The target was an anti-sigma factor antagonist from Eubacteriales, and the sequence used may be one domain of it.

Target sequence: MELKKEQEGNKLIVSVSGRLDTNAAPIMMKELEELLVDPVKEFELDMGACDYVASSGLRAILWAQKKMNGLGGSMVVKNVIGDVMEVFEMTGFADILTFA

Starting binder sequence: NRRKRFRKRMKLMIELMRGLGNEEAVEEFEEVFEKYDKLLEEAEKEGGDEEEIKELIELALEEFLDIMEKFGMDEIMDEVRAERKKASQ

Here is the predicted structure of the unmutated complex.
Amino acid sequence: MELKKEQEGNKLIVSVSGRLDTNAAPIMMKELEELLVDPVKEFELDMGACDYVASSGLRAILWAQKKMNGLGGSMVVKNVIGDVMEVFEMTGFADILTFA
Amino acid sequence: NRRKRFRKRMKLMIELMRGLGNEEAVEEFEEVFEKYDKLLEEAEKEGGDEEEIKELIELALEEFLDIMEKFGMDEIMDEVRAERKKASQ
Repeated sequence: MELKKEQEGNKLIVSVSGRLDTNAAPIMMKELEELLVDPVKEFELDMGACDYVASSGLRAILWAQKKMNGLGGSMVVKNVIGDVMEVFEMTGFADILTFA
Repeated sequence: NRRKRFRKRMKLMIELMRGLGNEEAVEEFEEVFEKYDKLLEEAEKEGGDEEEIKELIELALEEFLDIMEKFGMDEIMDEVRAERKKASQ
């Protein structure tokens, strides 16, 4: 799993490549803990190159959404491919996340 | 509506786990589902706004994630998805 980070002003884009599995999810969460701070108000998680998400990945994504709400901002999950979207739909995460 | 989709998805998940014979996981999922389904129903009847409903679902999902991790459900989910793909081909 690789993370690509881009920030311009109050907008942060993080792109996930590969598998957001049990080993990768804590790494992503730790990096996001350092990045999801003021002045970030718009967080985009680009999952277009991500082909797998484990339950620990779902927890990291949910944590990030709650963190952005706490900052008074918002989060969008972008470019989700079919296999990963199935996981979001089966687990109920599709009902509480915003997709683009 | 968001509660109806939540109910549908959770019931399907519970029945899949039951079919795979993980009765301890089923019992824990059912307890969480019944707790939050009641809370969601009450919130809808009292005119709860979209954010309140979403927040309750987020709390439910946190508890479901705890159960999934406890019982190693990632492997089970992978198997279920693989079987569904075979059936659709």

Every structure and every outcome below is a structure prediction model's opinion of the interface, computed and never measured at the bench.

Step 1 combined R9A on helix 1, E69Q on helix 3 and D74L on helix 4 of the binder. The triple variant's affinity for the target was estimated to be close to that of the baseline, so the starting design was kept. R9 had formed a salt bridge with target D95 and a hydrogen bond to the backbone of E89; A9 made only marginal contacts. Q69 kept a hydrogen bond to target R59 in place of a salt bridge, and L74 kept only a backbone-to-backbone hydrogen bond with S55. The contacts lost do not explain the near-tie.

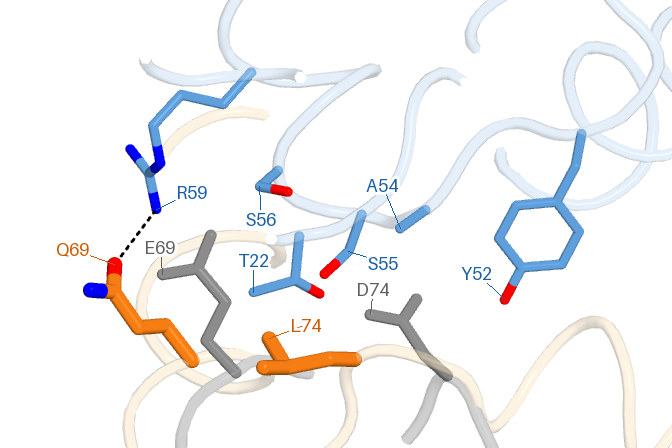
Close-up of D74L and E69Q, with the old side chains in gray, the new ones in orange, and target residues T22, Y52, A54, S55, S56 and R59 in blue. In every panel, a dashed line is a polar contact in that particular model; only those that persist from model to model count as bonds in the text.

Step 2 made a single mutation, R2E, near the start of helix 1. For this variant, the interface with the target was predicted to bind worse, and the baseline stayed. The R2 side chain had hydrogen-bonded to the backbone of target D95, whereas E2 held no steady contact. A likely reason is charge: a glutamate brings a negative group towards an acidic residue.

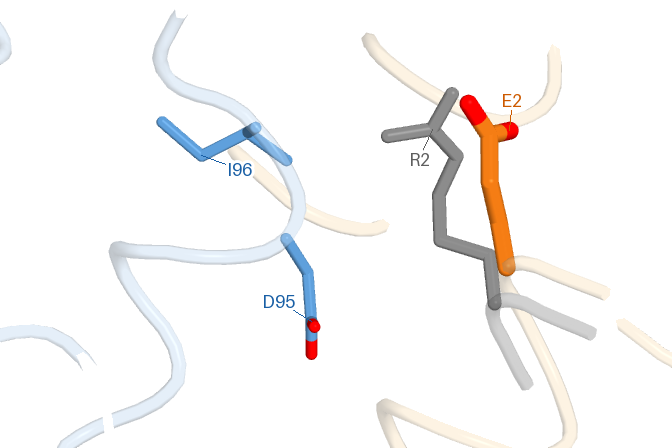
Close-up of R2E, with target residues D95 and I96.

Step 3 combined M13P on helix 1, L61I on helix 3 and R81F on helix 4. Compared with the baseline, the three together were predicted to produce tighter binding, and the variant became the new baseline. P13 still packed on target M90, and I61 still packed on G92, F93 and I96. The largest change was at position 81, where R81 had paired with target D83 and E86; F81 gave up those salt bridges and packed on D83 and V87. The aromatic ring may have suited V87, but this step alone could not say which mutation mattered.

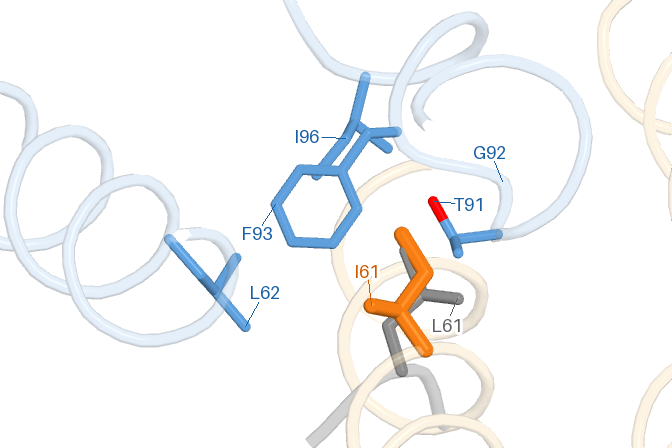
Close-up of L61I, with target residues L62, T91, G92, F93 and I96.

Step 4 changed one residue on helix 4, D74I. The predicted outcome was a strongly destabilized complex with the target, and the mutation was dropped. D74 had hydrogen-bonded to target S55 through its side chain and to Y52 through its backbone, while also packing on A54 and S55. I74 only packed on S55. The probable cause is polarity, since isoleucine's side chain cannot hydrogen-bond to the serine.

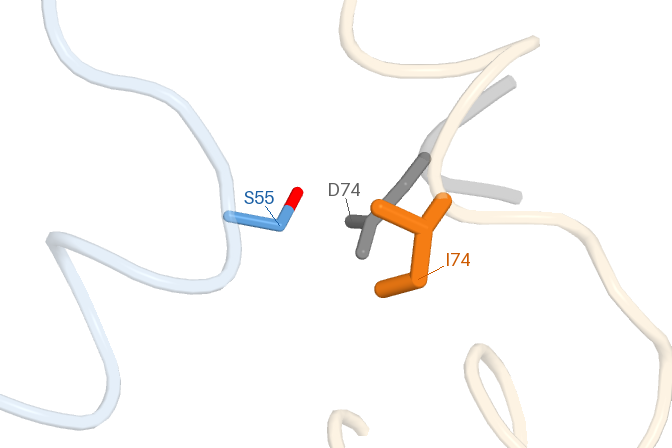
Close-up of D74I, with the old binder laid onto the new pose and target residue S55 shown.

Step 5 combined I61H and E69Q on helix 3 with D74L and R84H on helix 4. The model's annotation was that these mutations made the binder bind the target much worse, so the baseline stood. H61 kept the packing of I61 and added a side-chain hydrogen bond to the backbone of target T91. Elsewhere, Q69 and L74 lost polar contacts with S55, H84 lost the salt bridges of R84 with D83 and E86, and the pose shifted. The loss of charge and polarity on helix 4 may have contributed, but the four effects cannot be separated.

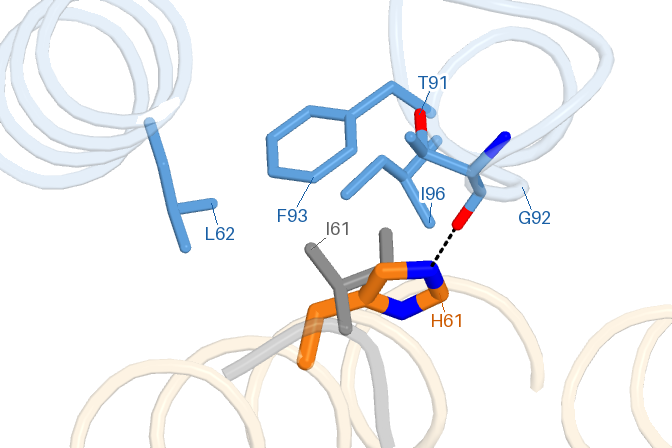
Close-up of I61H, with target residues L62, T91, G92, F93 and I96.

Step 6 combined E51I, E62D and L65V on helix 3 with M73Q on helix 4. Engineered into the baseline, the set was predicted to loosen binding to the target severely, and it was not carried forward. D62 kept the salt bridge with target K66 and gained one with R59. V65 kept its packing on R59 and F93 but lost S55 and L58, which fits valine's smaller size. Positions 51 and 73 had made little contact to begin with. The smaller side chain at 65 is a plausible culprit, though not an isolated one.

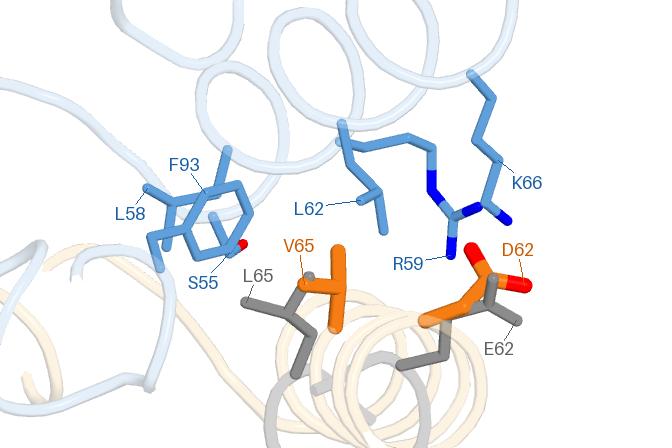
Close-up of L65V and E62D, with target residues S55, L58, R59, L62, K66 and F93.

Step 7 returned helix 4 position 81 to its original residue with F81R alone. The variant's affinity for the target was estimated to be lower than that of the baseline, so F81 stayed. R81 packed on target Y52 and D83 but no longer on V87, and no salt bridge to D83 or E86 reappeared. The result suggests that a hydrophobic ring served better here than a positive charge.

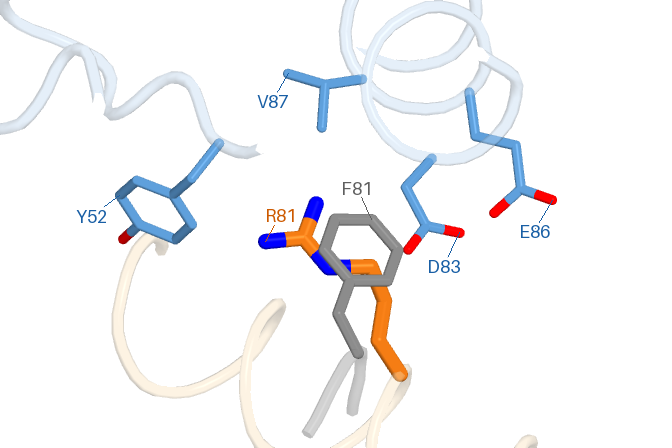
Close-up of F81R, with target residues Y52, D83, E86 and V87.

Step 8 combined I61A on helix 3 with D78E and F81R on helix 4. For this variant, the interface was predicted to bind the target worse, and the baseline was unchanged. A61 packed only on target F93, losing G92 and I96, as expected of so small a side chain. E78 kept the salt bridge with R19 and the packing on Y52 that D78 had made. F81R had already scored poorly alone, so the share owed to I61A remained uncertain.

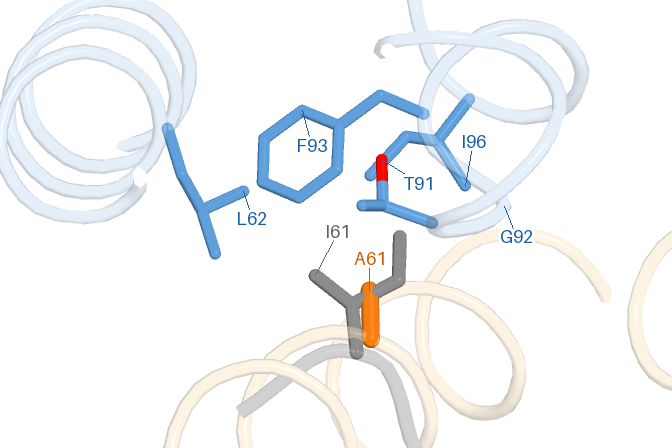
Close-up of I61A, with target residues L62, T91, G92, F93 and I96.

Step 9 combined R2N on helix 1 with L65M and E69G on helix 3. Against the baseline, the trio was predicted to produce far looser binding and was rejected. N2 lost the hydrogen bond to the backbone of target D95. M65 still packed on L58, R59 and F93, though not on S55. G69, having no side chain, lost the salt bridge with R59 and the contacts with S55. Removing that acidic group beside an arginine probably hurt, but the mutations were not tested apart.

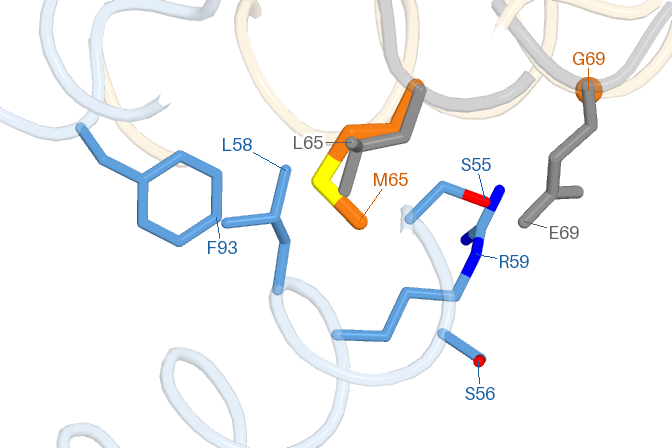
Close-up of L65M and E69G, with target residues S55, S56, L58, R59 and F93.

Step 10 made one mutation on helix 4, D78N. The predicted outcome was a strongly destabilized complex with the target, and D78 was retained. D78 had formed a salt bridge with target R19 and packed on Y52. N78 kept the Y52 packing and hydrogen-bonded through its side chain to the backbone of V53, but the contact with R19 was gone. Asparagine is neutral, so the lost charge pairing is the simplest explanation.

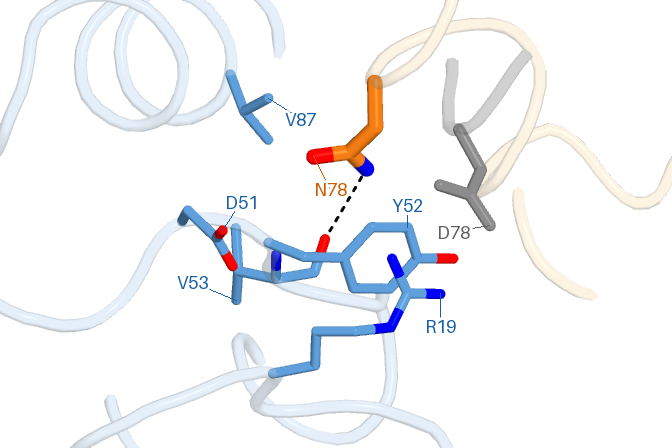
Close-up of D78N, with target residues R19, D51, Y52, V53 and V87.

Step 11 made one mutation on helix 3, M68F. The model's annotation was that it made the binder bind the target better, and F68 entered the baseline. Both M68 and F68 packed on target T91, and nearby L65 gained a contact with the same residue. The larger aromatic side chain may have filled this area more fully.

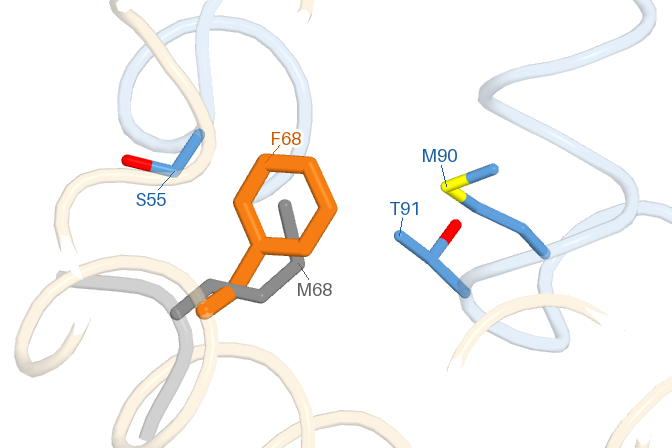
Close-up of M68F, with target residues S55, M90 and T91.

Step 12 made one mutation on helix 3, I61L. Engineered into the baseline, it was predicted to loosen binding to the target greatly, and I61 stayed. L61 packed on the same target residues, G92, F93 and I96. Some contacts shifted elsewhere, including the loss of R9 packing on A94, but they do not clearly account for so large a drop. The two side chains differ only in branching, so shape may have mattered.

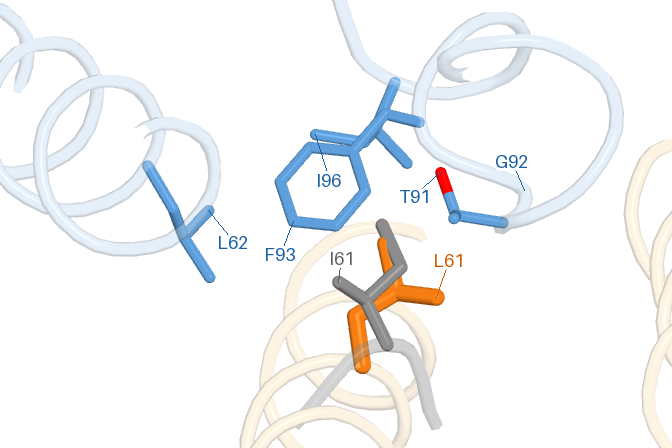
Close-up of I61L, with target residues L62, T91, G92, F93 and I96.

Step 13 combined M10L on helix 1, E58M and F68W on helix 3, and D78N on helix 4. The variant's affinity for the target was estimated to be higher than that of the baseline, and all four mutations were carried forward. L10 kept the packing on target T91, and M58 kept that on L62, K66 and I96. W68 reached M90 as well as T91, in line with its greater size. N78 this time hydrogen-bonded to R19, a contact it had lacked in step 10. No single mutation can be credited.

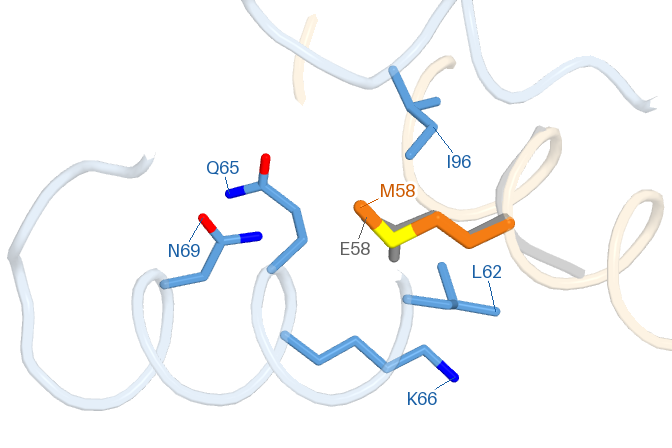
Close-up of E58M, with target residues L62, Q65, K66, N69 and I96.

Step 14 repeated I61L alone in the new baseline. For this variant, the interface was again predicted to bind the target worse, and I61 was kept. L61 once more packed on target G92, F93 and I96, while K54 lost its packing on I96 and L65 its packing on T91. The contacts at position 61 itself again offer no explanation, though a preference for isoleucine's shape remains possible.

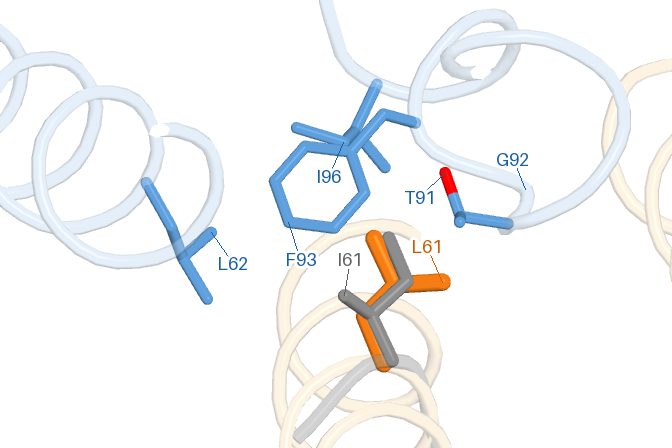
Close-up of I61L in the later baseline, with target residues L62, T91, G92, F93 and I96.

Step 15 combined K54R and I61L on helix 3 with N78D and F81E on helix 4. Compared with the baseline, the set was predicted to produce much looser binding and was discarded. R54 gained hydrogen bonds to target Q65 and to the backbone of I96, and D78 bonded to Y52 instead of R19. E81 lay close to D83 and E86, and this clash of like charges is a likely contributor, alongside the already unfavorable I61L.

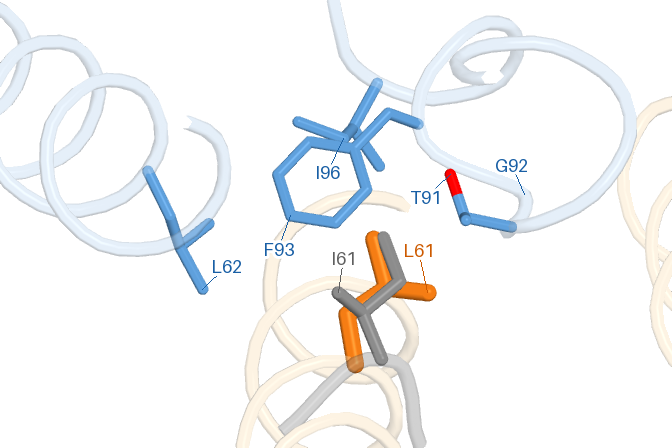
Close-up of I61L, made together with K54R, N78D and F81E, with target residues L62, T91, G92, F93 and I96.

Step 16 combined F64T on helix 3 with E75Y, N78Q and F81R on helix 4. The predicted outcome was a heavily destabilized complex with the target, and the baseline stood. R81 did regain salt bridges with target D83 and E86, but Q78 lost both the hydrogen bond to R19 and the packing on Y52. R5 on helix 1 also lost its salt bridge with D95. The restored charge pairs evidently did not compensate in the model, although the blame cannot be divided among the four.

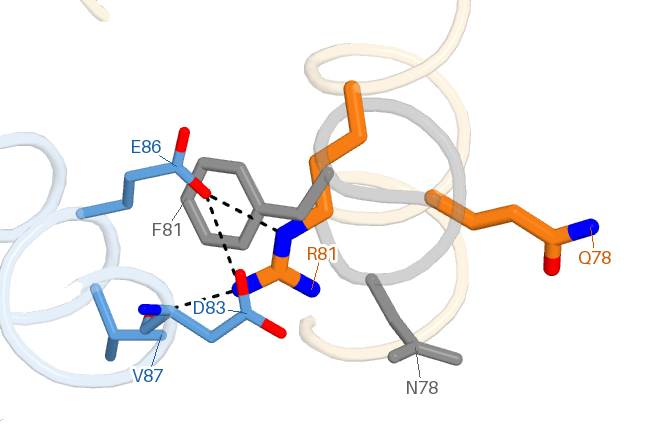
Close-up of F81R and N78Q, with the old binder laid onto the new pose and target residues D83, E86 and V87.

The best design was therefore the variant from step 13, predicted to bind far better than the starting design. It carried M10L, M13P, E58M, L61I, M68W, D78N and R81F.

Final binder sequence: NRRKRFRKRLKLPIELMRGLGNEEAVEEFEEVFEKYDKLLEEAEKEGGDEEEIKELIMLAIEEFLDIWEKFGMDEIMNEVFAERKKASQ

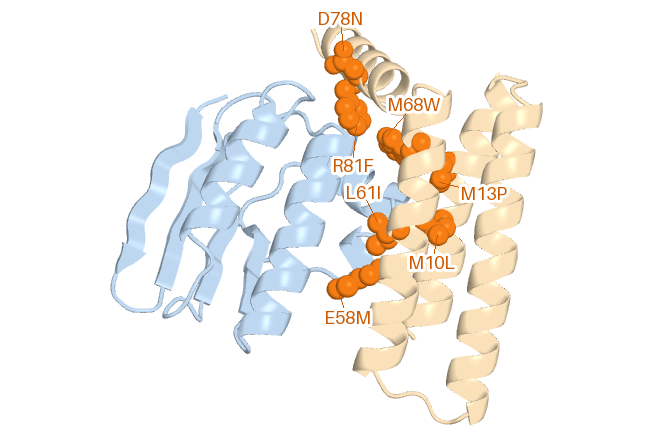
The whole final complex, with the target in pale blue, the binder in pale orange, and the side chains that differ from the start as orange spheres.

Overall, the predictions favored a hydrophobic core flanked by charge pairs. At binder position 61, against target G92, F93 and I96, they favored isoleucine: leucine lost twice on its own, while alanine and histidine appeared only in losing combinations. Position 81, beside D83 and V87, favored phenylalanine over arginine despite the acidic neighbors, and glutamate there is best avoided. Position 68, facing T91, favored phenylalanine over methionine, and tryptophan did well as part of a group. Leucine at 65 is the safer choice, as valine and methionine appeared only in losing sets.

Among polar positions, R2 near D95 should not become acidic. D74 should keep its hydrogen bonds to S55: isoleucine failed alone, while leucine came out level in one combination and badly in another. An acidic residue at 69 suits R59, though glutamine was tolerated once. Position 78 depended on context, since asparagine failed alone but belonged to the winning set, where it contacted R19.